# Designing a minibinder against an SMI1/KNR4 family protein

The surface covered by the binder was a patch of an SMI1/KNR4 family protein where aromatic side chains from the strands met a helix and several loops. The binder was an 88-residue miniprotein. All structures and binding effects described here were computed, not measured.

Target sequence: MSELEILESAPKDATHYFLVPNGSGEPYYVLEKEKKFYWFHGQDEITKPHILSWIKSIESLKEVKAESQEI

Starting binder sequence: PNFFDGPDKDGFTEEDRQAIISIVEEAVRKGLSDREFNRRIRRKLARIRRRLVKKVPKKDSKAYERIKNKALVWYLDAIALFEELKNQ

The two are predicted to dock like this:
């Protein structure tokens, strides 16, 4: 899934996402609150180190996208 | 251990855990591609999820969500374990 598709598919209040390494390419959306990460749907806290290591910021993705469009 | 854990109240069994571990270990031994490994793991977890959701009362949406989420976490654990074992 492209970066544009990840941004366009993001739920309104999602702050982060991850992609499964070597998986289907489908993003899983994440909410950061008070320096902790939660599954966006269901709101359970994400505590497993390997999953935490995959998490990326949606805001950082927007910054990369904006820079590409300026060039 | 951090893989394939969680409360037994959701109905996931030690047999389920061993079956998932066996699929990962076989995939490593046979050198399966990521695509074929994913197919096998997703199929097995879907069977486990379907078995468990049949036991859930119709109106208990929280139980459905717990089973779905635990199956997803076990899928992610399986991916991580497969990658770890391939690199040994």
């Amino acid at each position: 899934m492209s970066e544009l598709e990840i941004l366009e598919s993001a739920p309104k209040d999602a702050t982060h996402y991850f992609l499964v390494p070597n998986g289907s390419g489908e993003p899983y959306y994440v909410l950061e609150k008070e320096k902790k990460f939660y599954w966006f749907h269901g709101q359970d806290e994400i505590t497993k180190p390997h999953i935490l290591s995959w998490i990326k910021s949606i805001e950082s993705l927007k910054e990369v996208k904006a820079e590409s469009q300026e060039i | 251990p951090n893989f394939f854990d969680g409360p037994d109240k959701d109905g996931f069994t030690e047999e389920d855990r061993q079956a998932i571990i066996s699929i990962v270990e076989e995939a490593v031994r046979k050198g399966l591609s990521d695509r074929e490994f994913n197919r096998r793991i997703r199929r097995k977890l879907a069977r486990i999820r379907r078995r468990l959701v049949k036991k859930v009362p119709k109106k208990d949406s929280k139980a459905y969500e717990r089973i779905k989420n635990k199956a997803l976490v076990w899928y992610l654990d399986a991916i991580a374990l497969f990658e770890e074992l391939k690199n040994q």

At the start, the binder's third helix lay across the hydrophobic target residues Phe18, Val20, Tyr28, Trp39, Ile51 and Trp54. Its second helix reached target Asn22 and Ser24, and its N-terminal loop met target Lys48 and His50. Each design made replacements in the best design so far, initially the starting binder, and was compared with it.

Design 1 combined Phe3Tyr and Asn38Gln. Binder Phe3 had rested against target His50, and Asn38 had hydrogen-bonded to the backbone of target Asn22. Predicted affinity was essentially unchanged, and the starting binder was retained. Tyr3 kept the His50 contact, suggesting that either ring suited it. The longer Gln38 only grazed the target, and binder Tyr75 and Leu76 left target Val20, with little net effect.

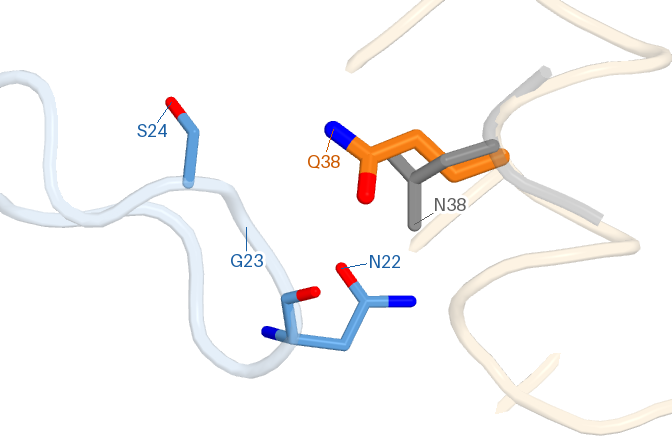
Asn38Gln near target Asn22, Gly23 and Ser24, with the old side chain gray, the new one orange and target residues blue. Only one of the repeated predictions is pictured each time, with dashes for its possible hydrogen bonds; the text counts only contacts that most of the models share.

Design 2 introduced Asp5Gly and Tyr75Arg. Binder Asp5 had formed a salt bridge with target Lys48, while Tyr75 had leaned on target Val20. The design ranked far lower and was dropped. It could not be placed confidently on the target. Glycine removes a charge and loosens the backbone, a plausible cost, but the two replacements could not be judged separately.

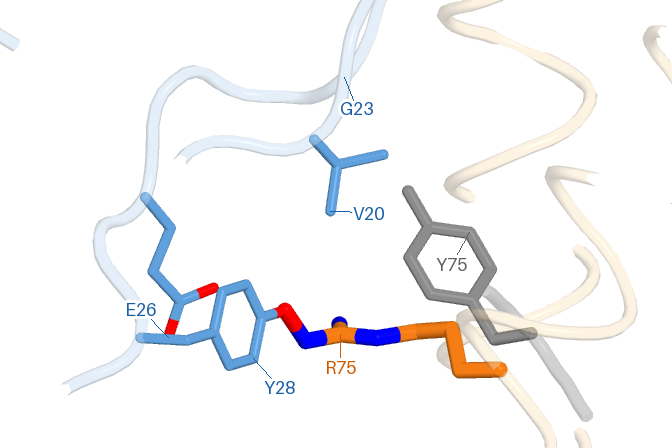
Tyr75Arg with target Val20, Gly23, Glu26 and Tyr28.

Design 3 made Arg49Lys and Glu65Tyr, at binder positions that had no steady contact with the target. Predicted affinity rose sharply, making this the best design so far. Lys49 stayed out of contact, but Tyr65 settled against target His41 and Gly42. Nearby, binder Asn69 gained a hydrogen bond to the His41 backbone and, along with Val73, met target Trp39. A flat ring can lie close against a glycine-containing loop, so the tyrosine probably extended the interface, although it was not tested alone.

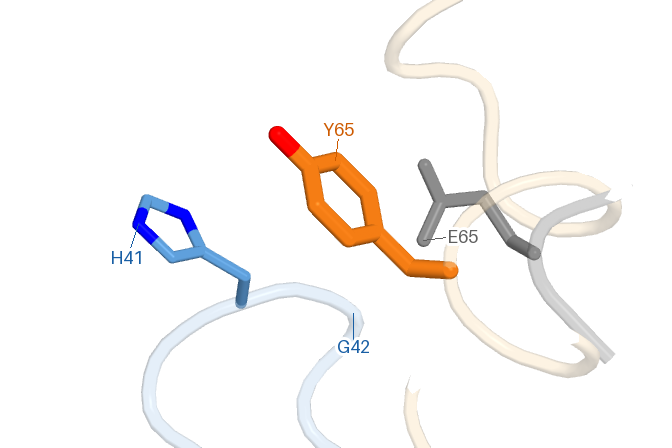
Glu65Tyr beside target His41 and Gly42.

Design 4 paired Asn38Gln with Tyr75Arg. Binder Asn38 had bonded to the target's Asn22 backbone and touched Gly23, whereas Tyr75 now only brushed target Val20 and its surroundings. The pair ranked much lower and was discarded. Neither new side chain held a contact, and links from binder Arg42 to target Glu26 and from binder Glu83 to target Asn22 disappeared. This edge of the interface seemed to have loosened as a whole.

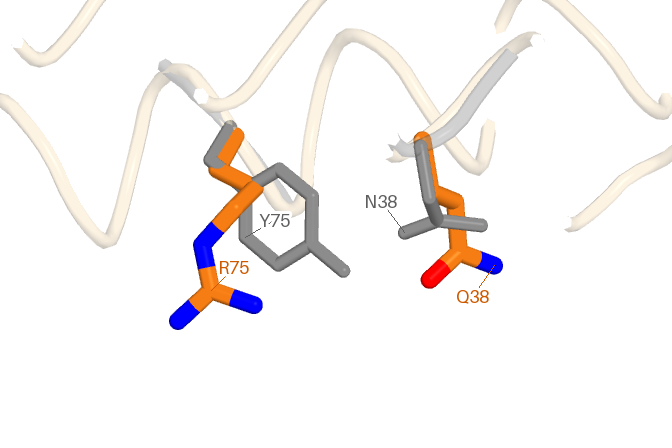
Asn38Gln and Tyr75Arg, with the old binder laid onto the new pose and no target residue near enough to draw.

Design 5 carried Asn2Ser and Ala80Asp. Binder Asn2 had made a backbone hydrogen bond to target Lys48, and Ala80 had sat against target His50. Predicted affinity fell, so neither replacement was kept. Ser2 lost contact, while Asp80 formed a salt bridge with Lys48 and a hydrogen bond to His50. However, the binder shifted, and its Asp5 lost the bridge to that same lysine. The new charge may have displaced an existing interaction instead of adding to it.

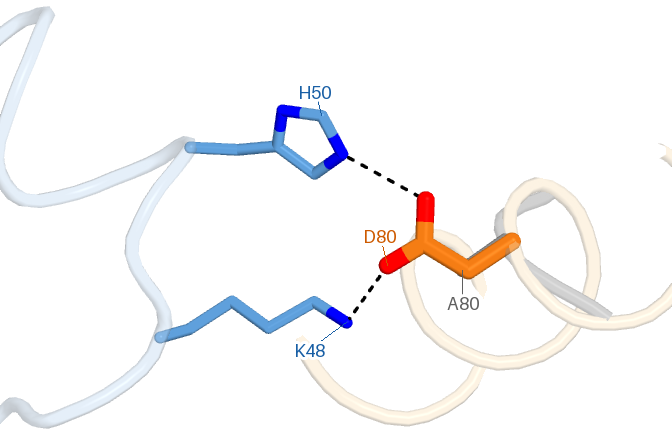
Ala80Asp with target Lys48 and His50, the old binder laid onto the new pose.

Design 6 tested Tyr65Thr and Tyr75Gln. Binder Tyr65 had covered target His41 and Gly42, while Tyr75 had made only glancing contacts around target Val20. This design ranked far below the best design so far and was set aside. No reliable pose emerged. A short threonine probably could not span the surface that the ring at 65 had covered, though Gln75 may have contributed.

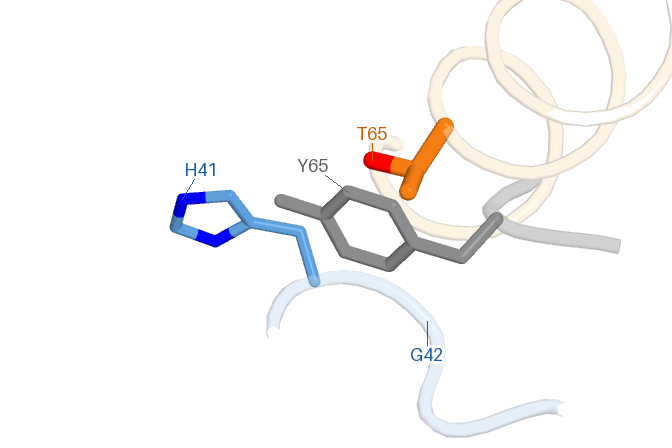
Tyr65Thr next to target His41 and Gly42.

Design 7 brought in Arg35Gln and Leu76Met. Binder Arg35 had no steady partner, but Leu76 had nestled among target Phe18, Val20, Trp39, Ile51 and Trp54. Predicted affinity rose, and this became the best design so far. Gln35 remained out of contact, while Met76 met target Phe18, Pro21 and Ile51. Binder Arg42 gained hydrogen bonds to the backbone of target Pro21 and Asn22 as binder Asp34 and Asn38 largely let go of Asn22. Flexible, unbranched methionine may have let the helix settle better, although Gln35 could have acted indirectly.

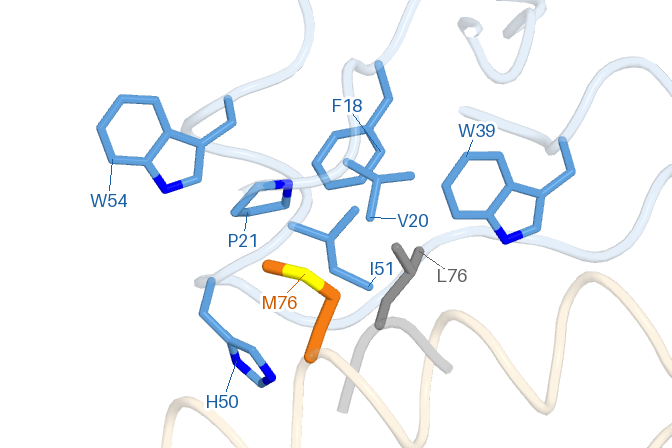
Leu76Met among target Phe18, Val20, Pro21, Trp39, Ile51 and Trp54.

Design 8 combined Asn38Ser and Arg42Thr. Binder Asn38 had scarcely reached target Asn22, while Arg42 had lain against it and bonded to the backbone there and at target Pro21. A steep fall in predicted affinity ruled the pair out. The binder's position became uncertain. Threonine lacks arginine's reach, and shortening both side chains may have left the second helix with little hold on this loop.

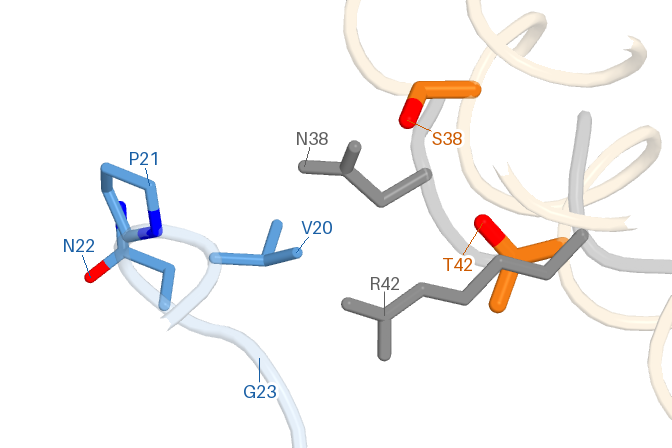
Arg42Thr and Asn38Ser facing target Val20, Pro21, Asn22 and Gly23.

Design 9 made Lys62Leu and Leu72His. Binder Lys62 had just brushed target Gly42, whereas Leu72 had fitted against target Phe18, Val20, Tyr28 and Trp39. The design ranked far lower and was not kept. Its placement on the target was unreliable. The likelier cause was His72, since burying a polar ring in a hydrophobic patch is costly unless its nitrogens find partners.

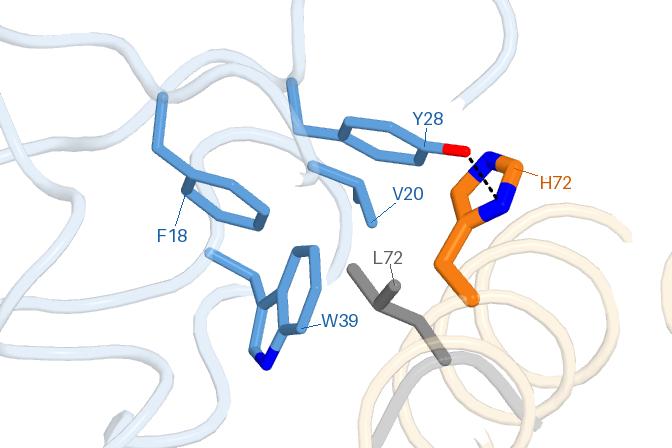
Leu72His amid target Phe18, Val20, Tyr28 and Trp39.

Design 10 introduced Arg66Lys and Val73Ile. Binder Arg66 had grazed target Gly42 and Asp44, and Val73 had touched target Lys48 and Ile51. Predicted affinity fell, leaving design 7 in place. Lys66 still barely reached Asp44. Ile73 kept Lys48 but exchanged Ile51 for target Trp39, and binder Arg42 traded its backbone bonds for a salt bridge with target Glu26. The extra carbon at 73 may have nudged the helix out of its preferred fit.

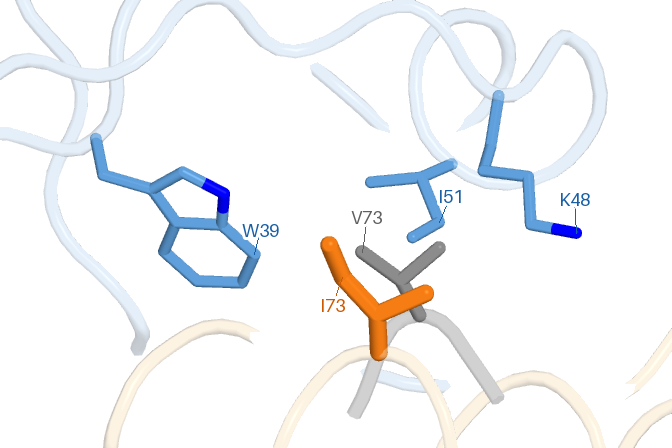
Val73Ile with target Trp39, Lys48 and Ile51.

Design 11 paired Tyr65Arg with Met76Phe. Binder Tyr65 had rested on target His41, and Met76 on target Phe18, Pro21 and Ile51. The result ranked much lower and was dropped. Arg65 hardly touched His41. Phe76 spread across the hydrophobic patch, including target Val20 and Trp54, but left Pro21, and the binder shifted. Either the lost ring at 65 or the added bulk at 76 could have been responsible.

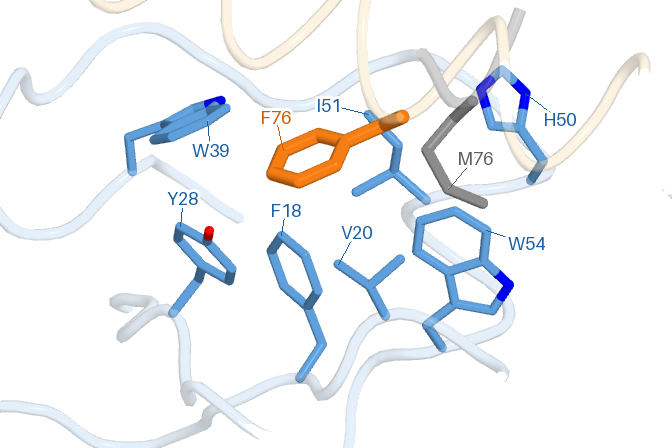
Met76Phe among target Phe18, Val20, Tyr28, Trp39, Ile51 and Trp54.

Design 12 carried Asn38Ala and Met76Phe. Binder Asn38 had been at the fringe of target Asn22, and Met76 had contacted target Phe18, Pro21 and Ile51. Predicted affinity dropped steeply, and the design was discarded. Ala38 held no contact, and Phe76 again took up Val20 and Trp54 on the target in place of Pro21. Binder Arg42 lost its backbone bonds, and binder Lys68 left target Tyr28. Because Asn38 had touched so little, suspicion fell on the phenylalanine.

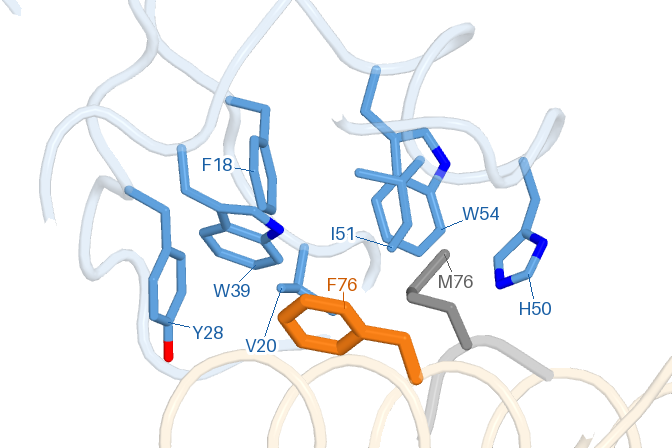
Met76Phe with target Phe18, Val20, His50, Ile51 and Trp54.

Design 13 tested Tyr65Trp and Met76Phe, changing the binder's ring on target His41 and its methionine against target Phe18, Pro21 and Ile51. It ranked far lower and was not carried forward. Trp65 preserved the His41 contact, but Phe76 again missed Pro21, and binder Arg42 and Tyr75 lost their bonds to that proline's backbone. Phenylalanine had now fared poorly with three different companion replacements, suggesting that a rigid ring fitted this position badly.

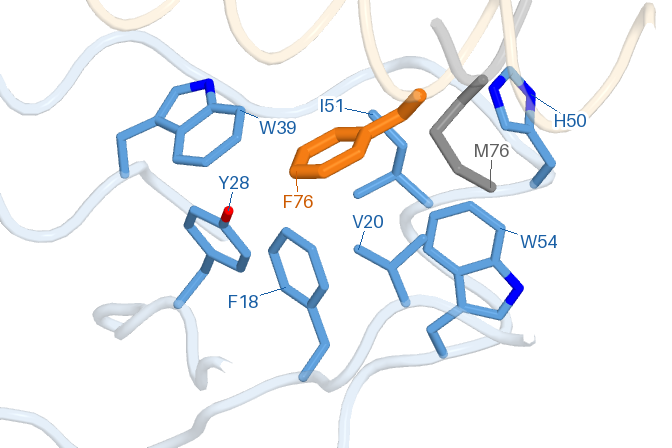
Met76Phe beside target Phe18, Val20, Trp39, Ile51 and Trp54.

Design 14 combined Val73Thr and Tyr75Arg. Binder Val73 had touched target Lys48 and Ile51, while Tyr75 had leaned on target Val20 and bonded to the target's Pro21 backbone. Predicted affinity rose, giving a new best design so far. Thr73, similar in shape to valine, kept both contacts, and Arg75 stayed on Val20. Binder Phe3 regained target His50 and binder Tyr65 regained target Gly42, although Arg42 lost its backbone bonds. The contacts did not clearly explain the gain. Arg75 had also appeared in designs 2 and 4, so its effect seemed to depend on the surrounding sequence.

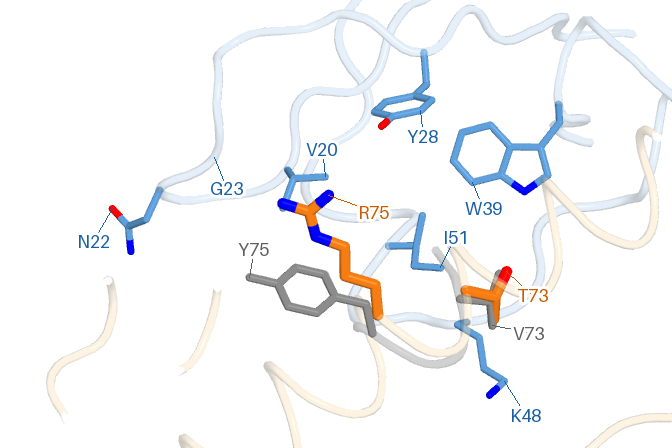
Val73Thr and Tyr75Arg with target Val20, Trp39, Lys48 and Ile51.

Design 15 made Phe4Asn and Asn69Asp. Binder Phe4 had skimmed target Lys48, while Asn69 had rested on target Trp39 and hydrogen-bonded to target Asp44 and the His41 backbone. The design ranked lower and was set aside. Asn4 made no steady contact. Asp69 kept Trp39 but swapped those bonds for one to the target's Gly42 backbone, and binder Asp10 came close to Asp44. Losing the amide donor and bringing negative charge near an acidic target residue probably both hurt.

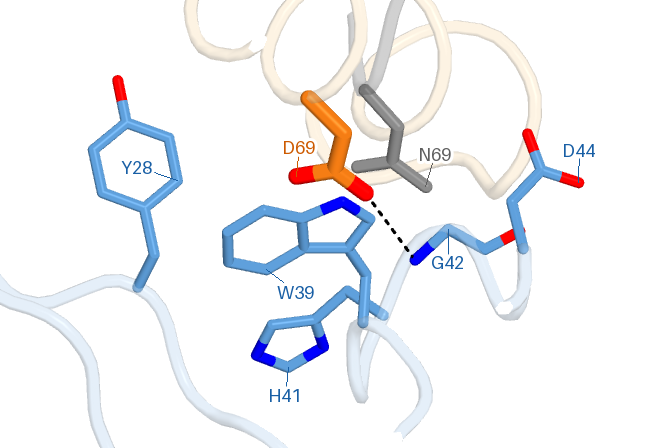
Asn69Asp with target Trp39, His41, Gly42 and Asp44.

Design 16 introduced Asp34Ser and Arg66Tyr. Binder Asp34 had barely reached target Asn22, and Arg66 had barely reached target Asp44. Predicted affinity fell sharply, so design 14 was retained. No trustworthy pose was found. Such faint contacts did not account for the result, though removing a positive charge near Asp44 may have mattered.

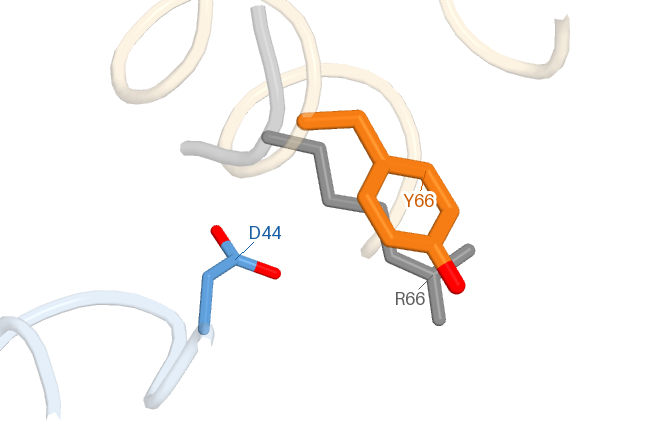
Arg66Tyr near target Asp44, with the variant laid onto the earlier design's pose.

Design 17 paired Met76Leu with Asp77Thr. Binder Met76 had contacted target Phe18, Pro21, His50 and Ile51, while Asp77 had formed a salt bridge with target Lys48 and a hydrogen bond to His50. It ranked much lower and was dropped. Leu76 exchanged Pro21 and His50 for target Val20 and Trp54. Thr77 kept the His50 bond but, being neutral, could not keep the salt bridge. Both changes plausibly contributed.

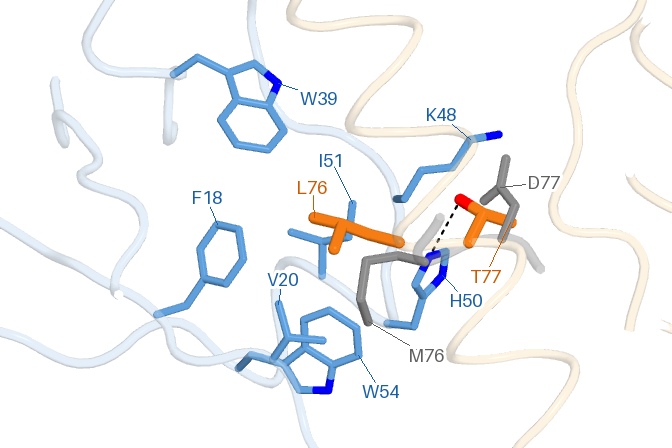
Met76Leu and Asp77Thr with target Phe18, Val20, Lys48, His50, Ile51 and Trp54.

Design 14 was the best overall, carrying Arg35Gln, Arg49Lys, Glu65Tyr, Val73Thr, Tyr75Arg and Leu76Met. It ranked far above the starting binder, and its interface was predicted with confidence.

Final binder sequence: PNFFDGPDKDGFTEEDRQAIISIVEEAVRKGLSDQEFNRRIRRKLARIKRRLVKKVPKKDSKAYYRIKNKALTWRMDAIALFEELKNQ

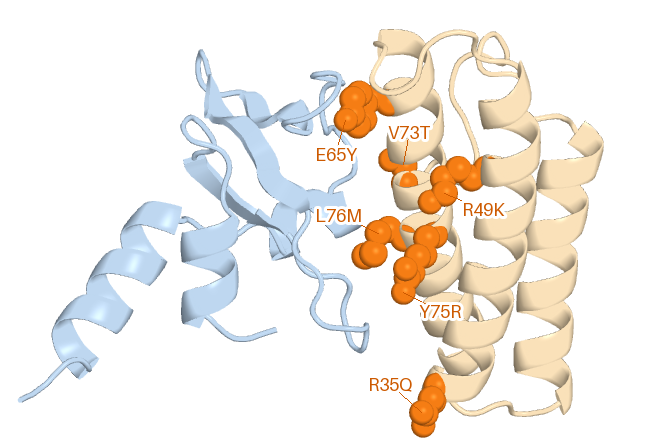
The whole final complex, with the target pale blue, the binder pale orange and the side chains that differ from the start as orange spheres.

The predictions favored an interface carried by the binder's third helix, though pairing the replacements left individual roles as inferences. At the center, they favored hydrophobic Leu72 against target Phe18, Tyr28 and Trp39, and flexible Met76 against target Phe18, Pro21, His50 and Ile51. Compact Thr73 suited target Lys48 and Ile51, while Arg75 lay on target Val20, a benefit seen only alongside Thr73 and Met76.

Around that center, they favored tyrosine at binder position 65 over target His41 and Gly42, and a neutral amide at 69 beside target Asp44. Target Lys48 was best served by the binder's Asp5, Asp77 and Asn2 backbone, and target His50 by the binder's Phe3, Asp77 and small Ala80.

In the binder, the predictions argued against phenylalanine at 76, histidine at 72, a larger side chain at 73, giving up the ring at 65, adding an acid at 69 or 80, removing one at 5 or 77, and shortening 38 and 42 together. At the center of this site, fit appeared to matter more than how much surface a side chain touched.